# Fitting an antibody to an acyl carrier protein

Picture a mostly helical surface, with exposed methionine and leucine side chains beside an acidic loop. That was the patch our antibody Fv covered on the acyl carrier protein of Cyclobacterium xiamenense. Every structure and binding outcome here came from a prediction model, and none was measured.

Our target: MGLQRQPMESKFIAIIGYVLELEEQTLELSDRFDAFPEWDSMAQLTLMSELKEKFAFAIEASELRSVETLGELYRRIQAETPKY

Our starting antibody: VH: QVQLVQSGAEVAKPGTSVKLSCKASGYIPRKYISQWVKQRPGQGLEWIGTILNSSNVAGYAQKFQGKATLTADKSSKTVYMHLSSLASEDSAVYYCARQPVRRPHYEEYWGQGTSVTVSS VL: DIVMTQSHLSMSTSLGDPVSITCKASQDIRKNLAWYQQKPGQSPRRLIYSASNRAIGVPDRFTGSGAGTDFTFTISSVQAEDLAVYYCQQYYSLALTFGGGTKLEIK

The two are predicted to dock like this:
Amino acid sequence: MGLQRQPMESKFIAIIGYVLELEEQTLELSDRFDAFPEWDSMAQLTLMSELKEKFAFAIEASELRSVETLGELYRRIQAETPKY
Amino acid sequence: QVQLVQSGAEVAKPGTSVKLSCKASGYIPRKYISQWVKQRPGQGLEWIGTILNSSNVAGYAQKFQGKATLTADKSSKTVYMHLSSLASEDSAVYYCARQPVRRPHYEEYWGQGTSVTVSS
Amino acid sequence: DIVMTQSHLSMSTSLGDPVSITCKASQDIRKNLAWYQQKPGQSPRRLIYSASNRAIGVPDRFTGSGAGTDFTFTISSVQAEDLAVYYCQQYYSLALTFGGGTKLEIK
């Protein structure tokens, strides 16, 4: 099975890459946020902003801190995305 | 040369509210974060919250949830902090600071502070 | 919230002597730590970011070191204008938190 991403997953990974200033191909949904040296408070605020803007997904800072992996966050976004 | 100019001193009665402002003069990046800090007389620095101007997304210290509200007006290069239900413990100097949204190694600018005095 | 502890409320030193101020985080914050100086009657000024990097225009007598939970701020040769309160701040996670401050006094 190739590493072909769904359009929604590609959009999410692009946001993570933008926020962390990392290349998208270095990122996997299994990655832990706390493994990135770039994952600081400014990255957290910027990610909250991007998710609100790009996915209409609101998350509080305390809730965001409880998320362990990129995939966990992605699944929360998927669960709140309306059927279209 | 960027300067952050904060609004003038406030004297307010308990139970009322005030709105403080922090305006940049000169060039400033289109996207910036602004942190707000409280300092009571003779006391240390206390982080209130931080706002990203482009989206008005903000994070607050638990202590200031419901007390402080940050908003940004992009057209006027101004960030506002609204303090509600003023009490004596809100008497302090309030500082704003700003930096570009990318890495903290960019220059950080500070306002001169606004004194708020809550008295009956 | 991450608690930042500066164990000394004040320290006295002589002009020209070195001084070190410590800061301890309640959890691993990597190198996401800043040091601020606040002189009497003035706004805070960031001197150090990323634990060890000097901000633009900061004299090289000011240095920072550490990672994880234990951080040190050093002035290699204290000058009269260094009379101030020094604060550490973690910016690893929201909510940001300051240490309690360490006042530097000159004998």

I'll label antibody residues VH or VL, numbered sequentially along each chain; unlabelled residues belong to the target. At the outset, VH CDR-H2 lay against Leu45, Met48 and Ser49, CDR-H3 reached Tyr18 and Glu21, and VL CDR-L3 hydrogen-bonded to Ser41.

## Step 1

We began with lysine in place of VL Tyr91, glutamate in place of VL Ser93 and arginine in place of VL Leu94. By the model's reckoning, this was a far weaker binder than the start. The tyrosine had rested on Asp40, and the leucine on Ser41, Leu45 and Ala61. Charges may have suited those places poorly, but no reliable bound structure emerged to inspect.

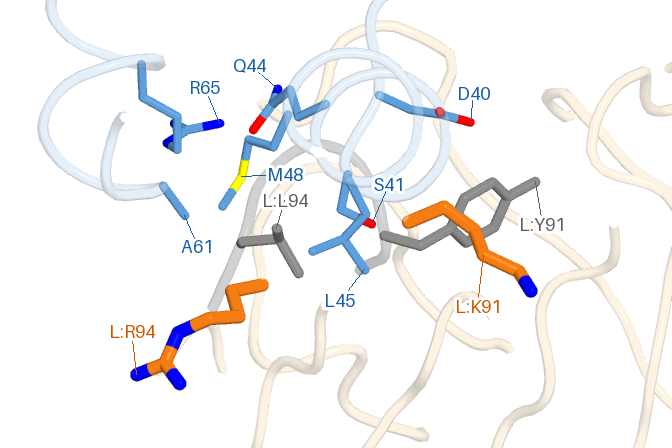
VL Lys91 and VL Arg94 with Asp40, Ser41 and Leu45; old side chains are gray, new ones orange and target residues blue. These views use one predicted model apiece and draw its polar contacts as dashes; some don't hold up in repeat predictions, and the text doesn't count them.

## Step 2

For lysine in place of VL Tyr92 and alanine in place of VL Ser93, the model expected binding to hold. The lysine added a salt bridge to Asp34 and kept the backbone hydrogen bonds to Ser41 and Gln44, while the alanine still touched Arg65. VL Arg30 stopped packing against Asp34, perhaps offsetting the bridge. The start remained the running best.

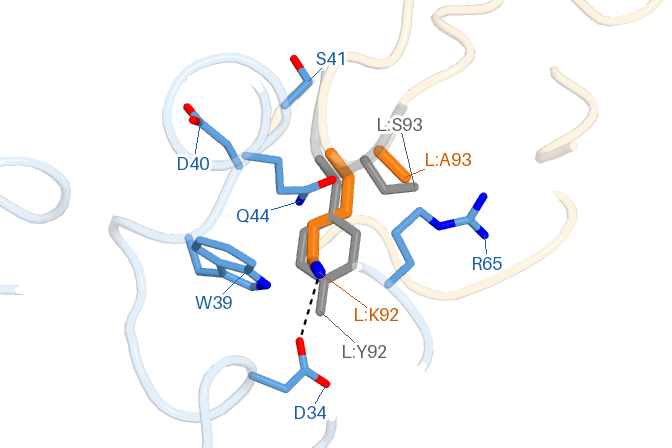
VL Lys92 and VL Ala93 with Asp34, Ser41 and Arg65.

## Step 3

With histidine in place of VL Tyr92 and isoleucine in place of VL Leu94, the antibody was predicted to bind more avidly than the running best. Both positions kept their partners, so the benefit may have been indirect: VH Leu52 now met Thr46, VH Arg102 leaned on Tyr18, and VH His105 reached Met42. Both mutations were carried forward.

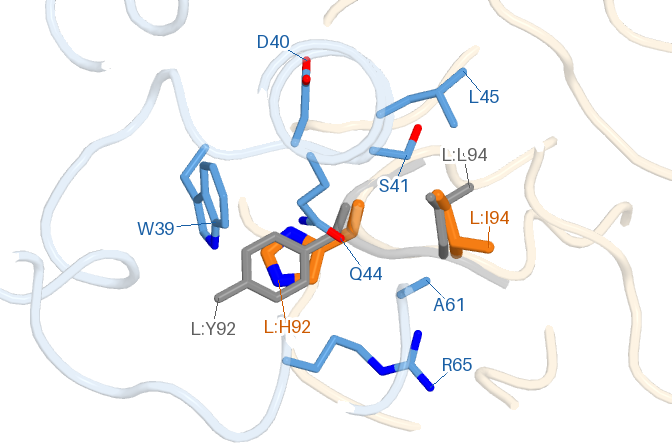
VL His92 and VL Ile94 with Ser41, Leu45 and Ala61.

## Step 4

When we put proline in place of VH Ser54 and isoleucine in place of VH Ala58, predicted affinity fell sharply. Both positions only grazed the target, before and after. Proline restricts the backbone and may have shifted the loop; VH Leu52 lost Thr46, and VH Lys31 approached the like-charged Lys54. We kept neither mutation.

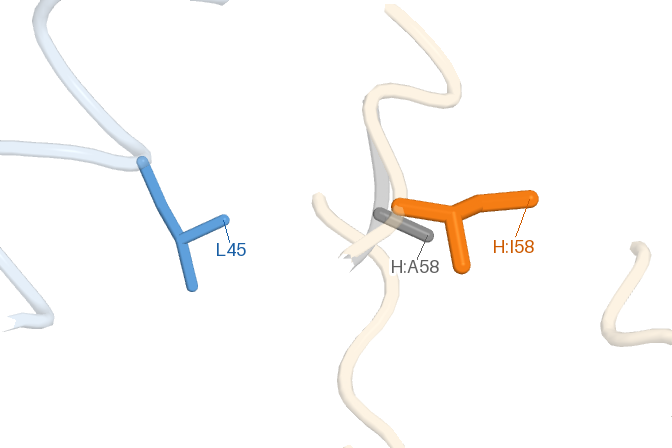
VH Ile58 with Leu45.

## Step 5

Next came alanine in place of VH Val57 and asparagine in place of VH Arg103; computed affinity dropped far below the running best. The alanine no longer reached Met48, and the asparagine only brushed Glu21, where the arginine had packed. Either shortening could have been costly, and the pair was discarded.

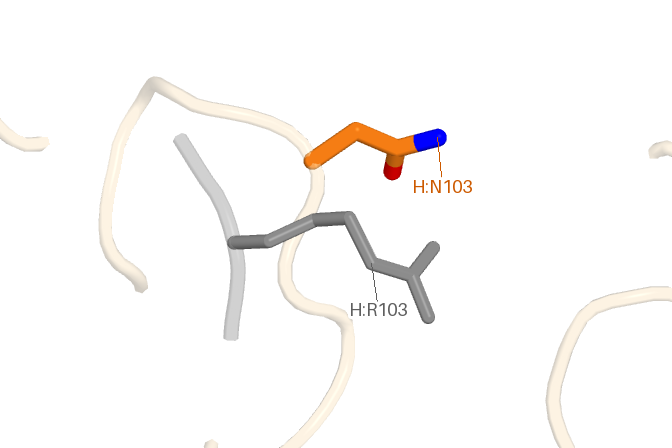
VH Asn103, with the old binder laid onto the new pose.

## Step 6

Phenylalanine in place of VH Leu52 and isoleucine in place of VH Val57 made, by the model's reckoning, a much weaker binder. The isoleucine additionally reached Lys52, but the ring traded Leu45 for Ser49, and VH His105 left Met42. The added bulk probably fitted this helix badly, and the running best stood.

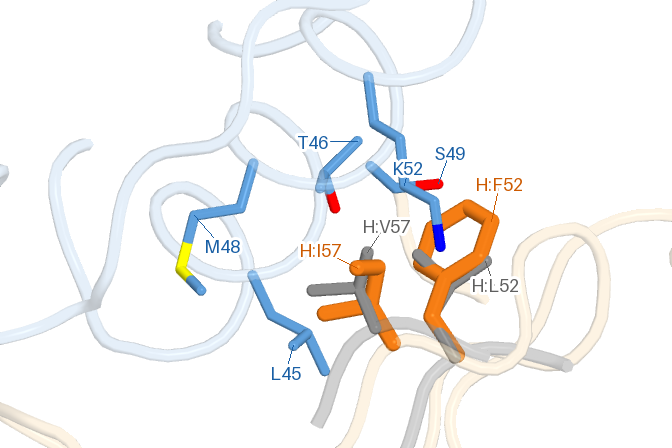
VH Phe52 and VH Ile57 with Leu45, Ser49 and Lys52.

## Step 7

For isoleucine in place of VH Val101 and asparagine in place of VL Ser93, the model expected binding to rise. Where the serine had made only glancing contact, the longer amide hydrogen-bonded to Gln44 and lay against Arg65. The isoleucine skimmed a wider area, now including Tyr18 and Glu21. Either could have helped, and both joined the running best.

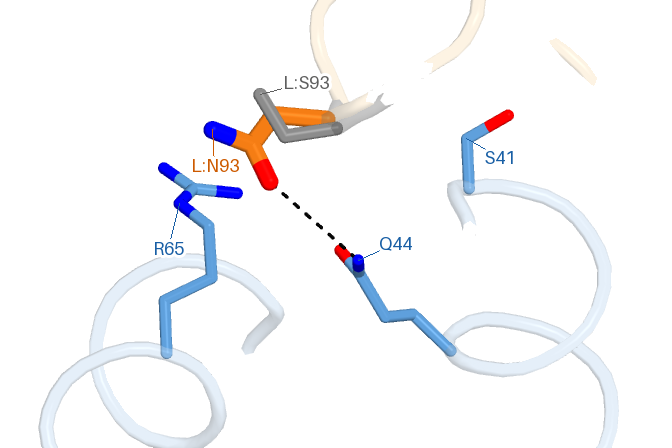
VL Asn93 with Ser41, Gln44 and Arg65.

## Step 8

With tyrosine in place of VH Thr50, arginine in place of VH Ser55 and aspartate in place of VL Asn93, the antibody was expected to bind far less avidly. The model could not place it with confidence. The small threonine and serine had fitted against Leu45 and Ser49, so crowding was one plausible cause. All three were dropped.

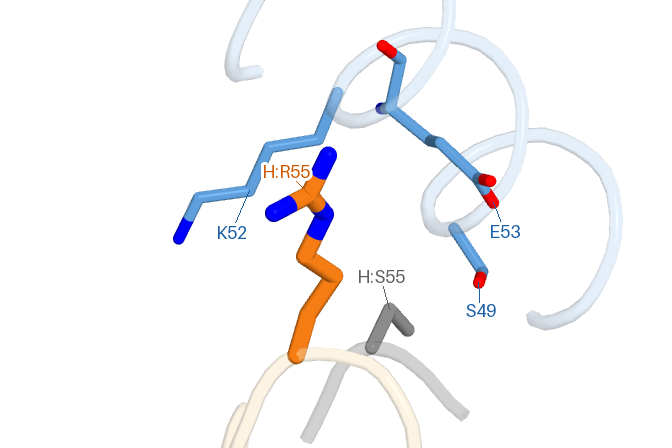
VH Arg55 with Ser49, Lys52 and Glu53.

## Step 9

When we put glycine in place of VH Pro100, lysine in place of VL Arg30 and histidine in place of VL Asn32, predicted affinity rose. The asparagine had hardly engaged the acidic loop, whereas the histidine rested on Asp40 and hydrogen-bonded to the Pro37 backbone. That may have outweighed losses, including the VL Asn93 bond to Gln44. The lysine held the backbone of Asp34 but released Phe36, and the glycine stayed peripheral. All three went forward.

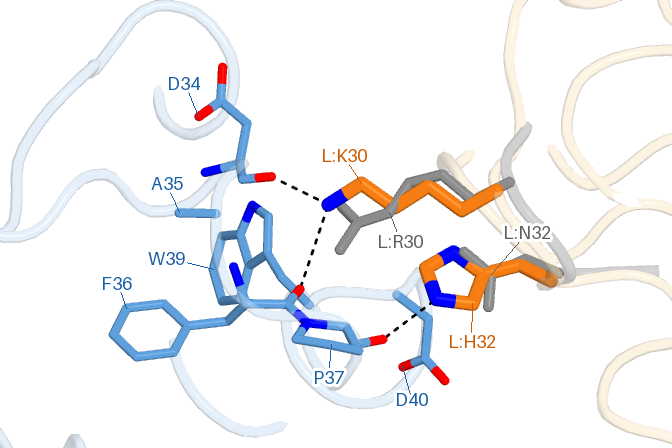
VL Lys30 and VL His32 with Asp34, Pro37 and Asp40.

## Step 10

Then came isoleucine in place of VH Lys31, threonine in place of VH Ala58 and glutamate in place of VH His105; modelled affinity roughly matched the running best, which stayed. A salt bridge to Glu50 and the histidine's contact with Met42 disappeared. Relief of repulsion near Lys54, and a new hydrogen bond from VH Tyr106 to Glu21, may have compensated.

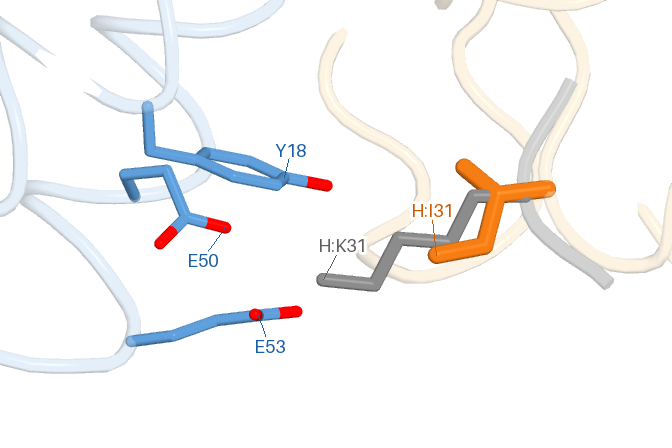
VH Ile31 with Tyr18, Glu50 and Glu53.

## Step 11

Valine in place of VH Leu52 and glutamine in place of VH Ser54 gave, by the model's reckoning, about as good a binder. The glutamine lost the serine's hydrogen bond to Glu53. The valine gave up Thr46 but still covered Leu45 and Ser49, which apparently sufficed. Neither was adopted.

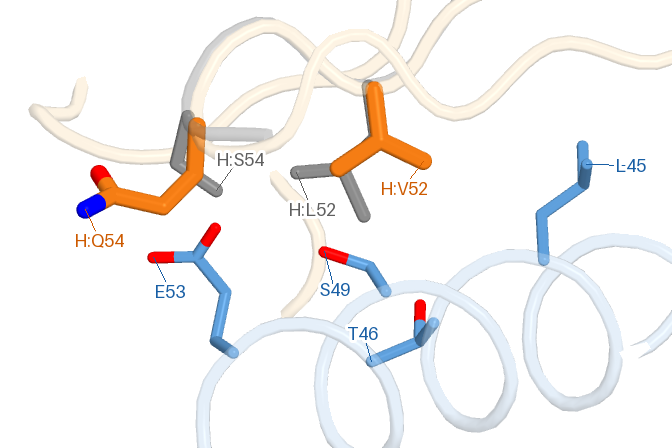
VH Val52 and VH Gln54 with Leu45, Ser49 and Glu53.

## Step 12

For tyrosine in place of VH Leu52, asparagine in place of VH Ser55 and tryptophan in place of VL Leu96, the model expected binding to fall. The tyrosine kept the leucine's partners, the asparagine still bonded to Ser49, and the tryptophan scarcely met Ser41. However, VH Ile101 lost Met42 and VL Ile94 lost Arg65, suggesting that larger residues disturbed the fit. We set them aside.

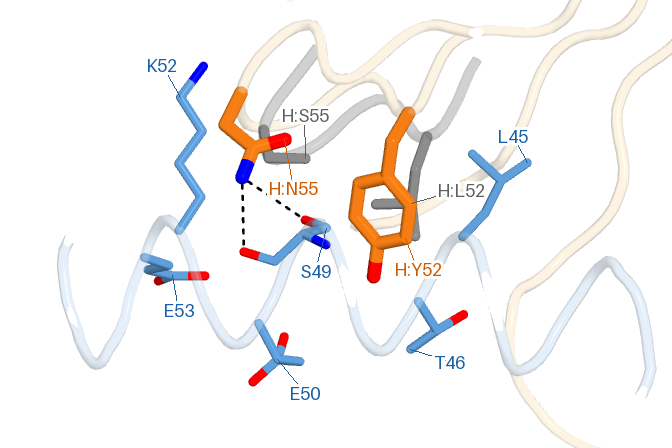
VH Tyr52 and VH Asn55 with Leu45, Thr46 and Ser49.

## Step 13

With proline in place of VH Thr50 and arginine in place of VH Gly100, the antibody was predicted to bind less avidly. Local contacts hardly changed and offered no explanation. Farther away, CDR-L3 lost backbone hydrogen bonds to Ser41 and Arg65, perhaps through a shift in seating. Neither mutation was kept.

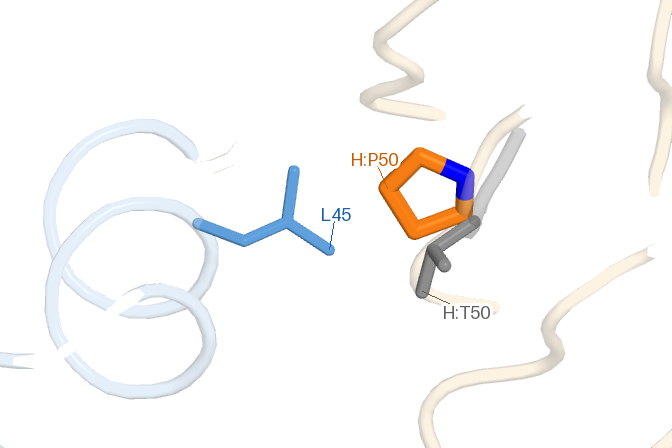
VH Pro50 with Leu45.

## Step 14

When we put threonine in place of VH Val57 and phenylalanine in place of VH Arg102, computed affinity held. Threonine, shaped much like valine, preserved the packing on Leu45, Met48 and Ser49. The phenylalanine still lay against Tyr18 and Glu21, so the arginine's hydrogen bond to Tyr18 seemed dispensable. The running best was unchanged.

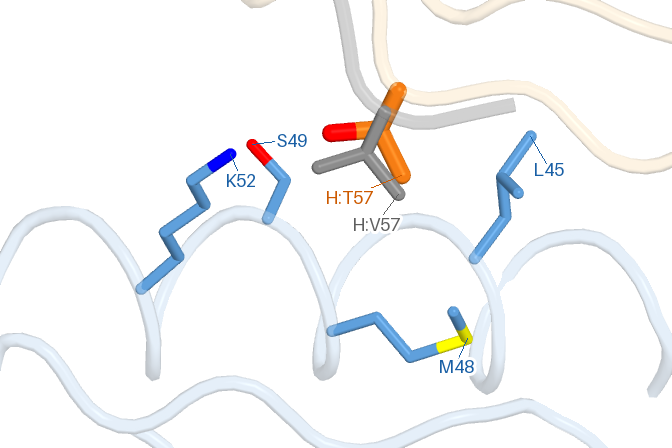
VH Thr57 with Leu45, Met48 and Ser49.

## Step 15

We then tried valine in place of VH Ala58 and histidine in place of VH Arg102; predicted affinity was about level with the running best. The valine remained at the fringe of Leu45. The histidine lost Glu21 but still leaned on Tyr18, possibly the more useful contact. Neither went forward.

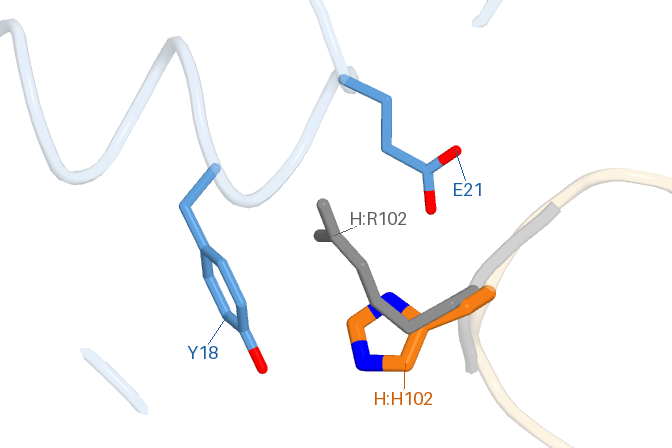
VH His102 with Tyr18 and Glu21.

## Step 16

Arginine in place of VH Leu52 and alanine in place of VH Val57 produced, by the model's reckoning, a far weaker binder. The arginine gained a hydrogen bond to Ser49 and a salt bridge to Glu50, but the alanine lost Leu45 and Met48. Polar gains apparently could not replace hydrophobic packing, and the pair was rejected.

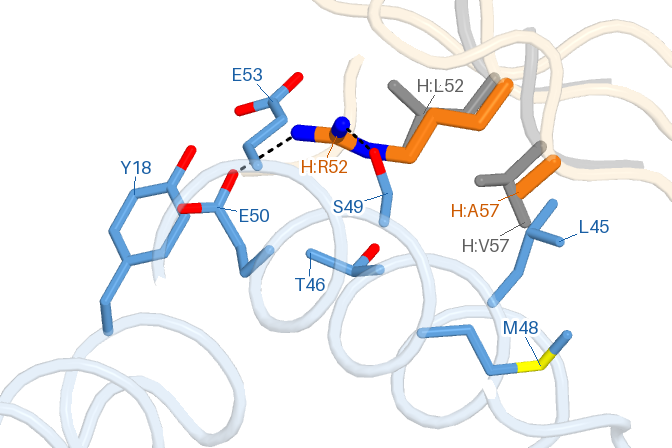
VH Arg52 and VH Ala57 with Leu45, Met48 and Glu50.

## Step 17

For serine in place of VH Arg102 and proline in place of VL Ile94, the model expected binding to fall. The serine no longer reached Tyr18. The proline, which lacks a backbone amide hydrogen, lost the bond to Arg65 and the contact with Ser41. Either might explain the decline, and neither was retained.

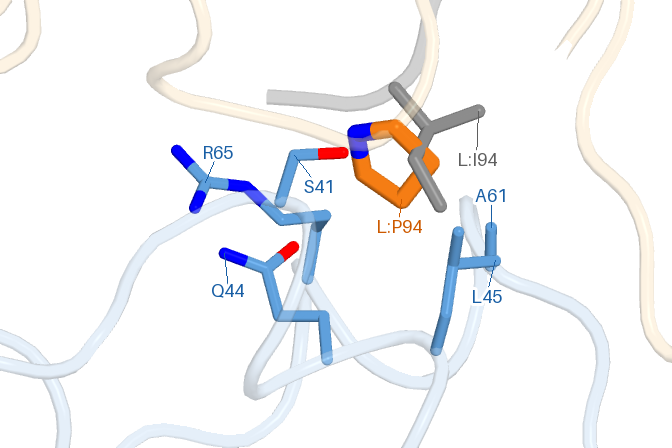
VL Pro94 with Ser41, Leu45 and Arg65.

## What the predictions favored

The best design emerged at step 9, with predicted binding far stronger than at the start: VH: QVQLVQSGAEVAKPGTSVKLSCKASGYIPRKYISQWVKQRPGQGLEWIGTILNSSNVAGYAQKFQGKATLTADKSSKTVYMHLSSLASEDSAVYYCARQGIRRPHYEEYWGQGTSVTVSS VL: DIVMTQSHLSMSTSLGDPVSITCKASQDIKKHLAWYQQKPGQSPRRLIYSASNRAIGVPDRFTGSGAGTDFTFTISSVQAEDLAVYYCQQYHNIALTFGGGTKLEIK

It carried the new VH Gly100 and VH Ile101, along with VL Lys30, VL His32, VL His92, VL Asn93 and VL Ile94.

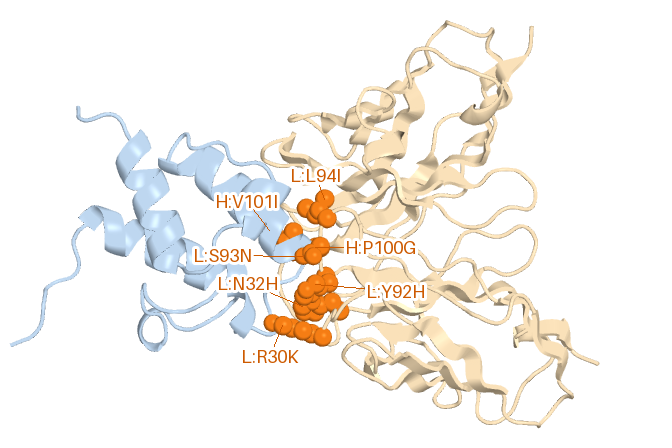
The whole final complex, target pale blue and binder pale orange, with side chains that differ from the start as orange spheres.

So what did this target want? Mutations always came in groups, so individual preferences remained inferences. Against Leu45, Met48 and Ser49, the predictions favored modest side chains: threonine at VH 50, leucine or valine at VH 52, serine at VH 55, and valine or threonine at VH 57. At VH 102, enough reach to pack against Tyr18 seemed to matter more than charge.

In VL, they favored histidine at position 32 beside the acidic loop, asparagine at 93 against Arg65, and an aliphatic residue at 94 against Leu45 and Ala61, with the CDR-L3 backbone bonded to Ser41, Gln44 and Arg65. They disfavored combinations that loaded CDR-L3 with charges, put prolines into CDR-H2 or CDR-L3, enlarged VH 52, or trimmed VH 57 to alanine.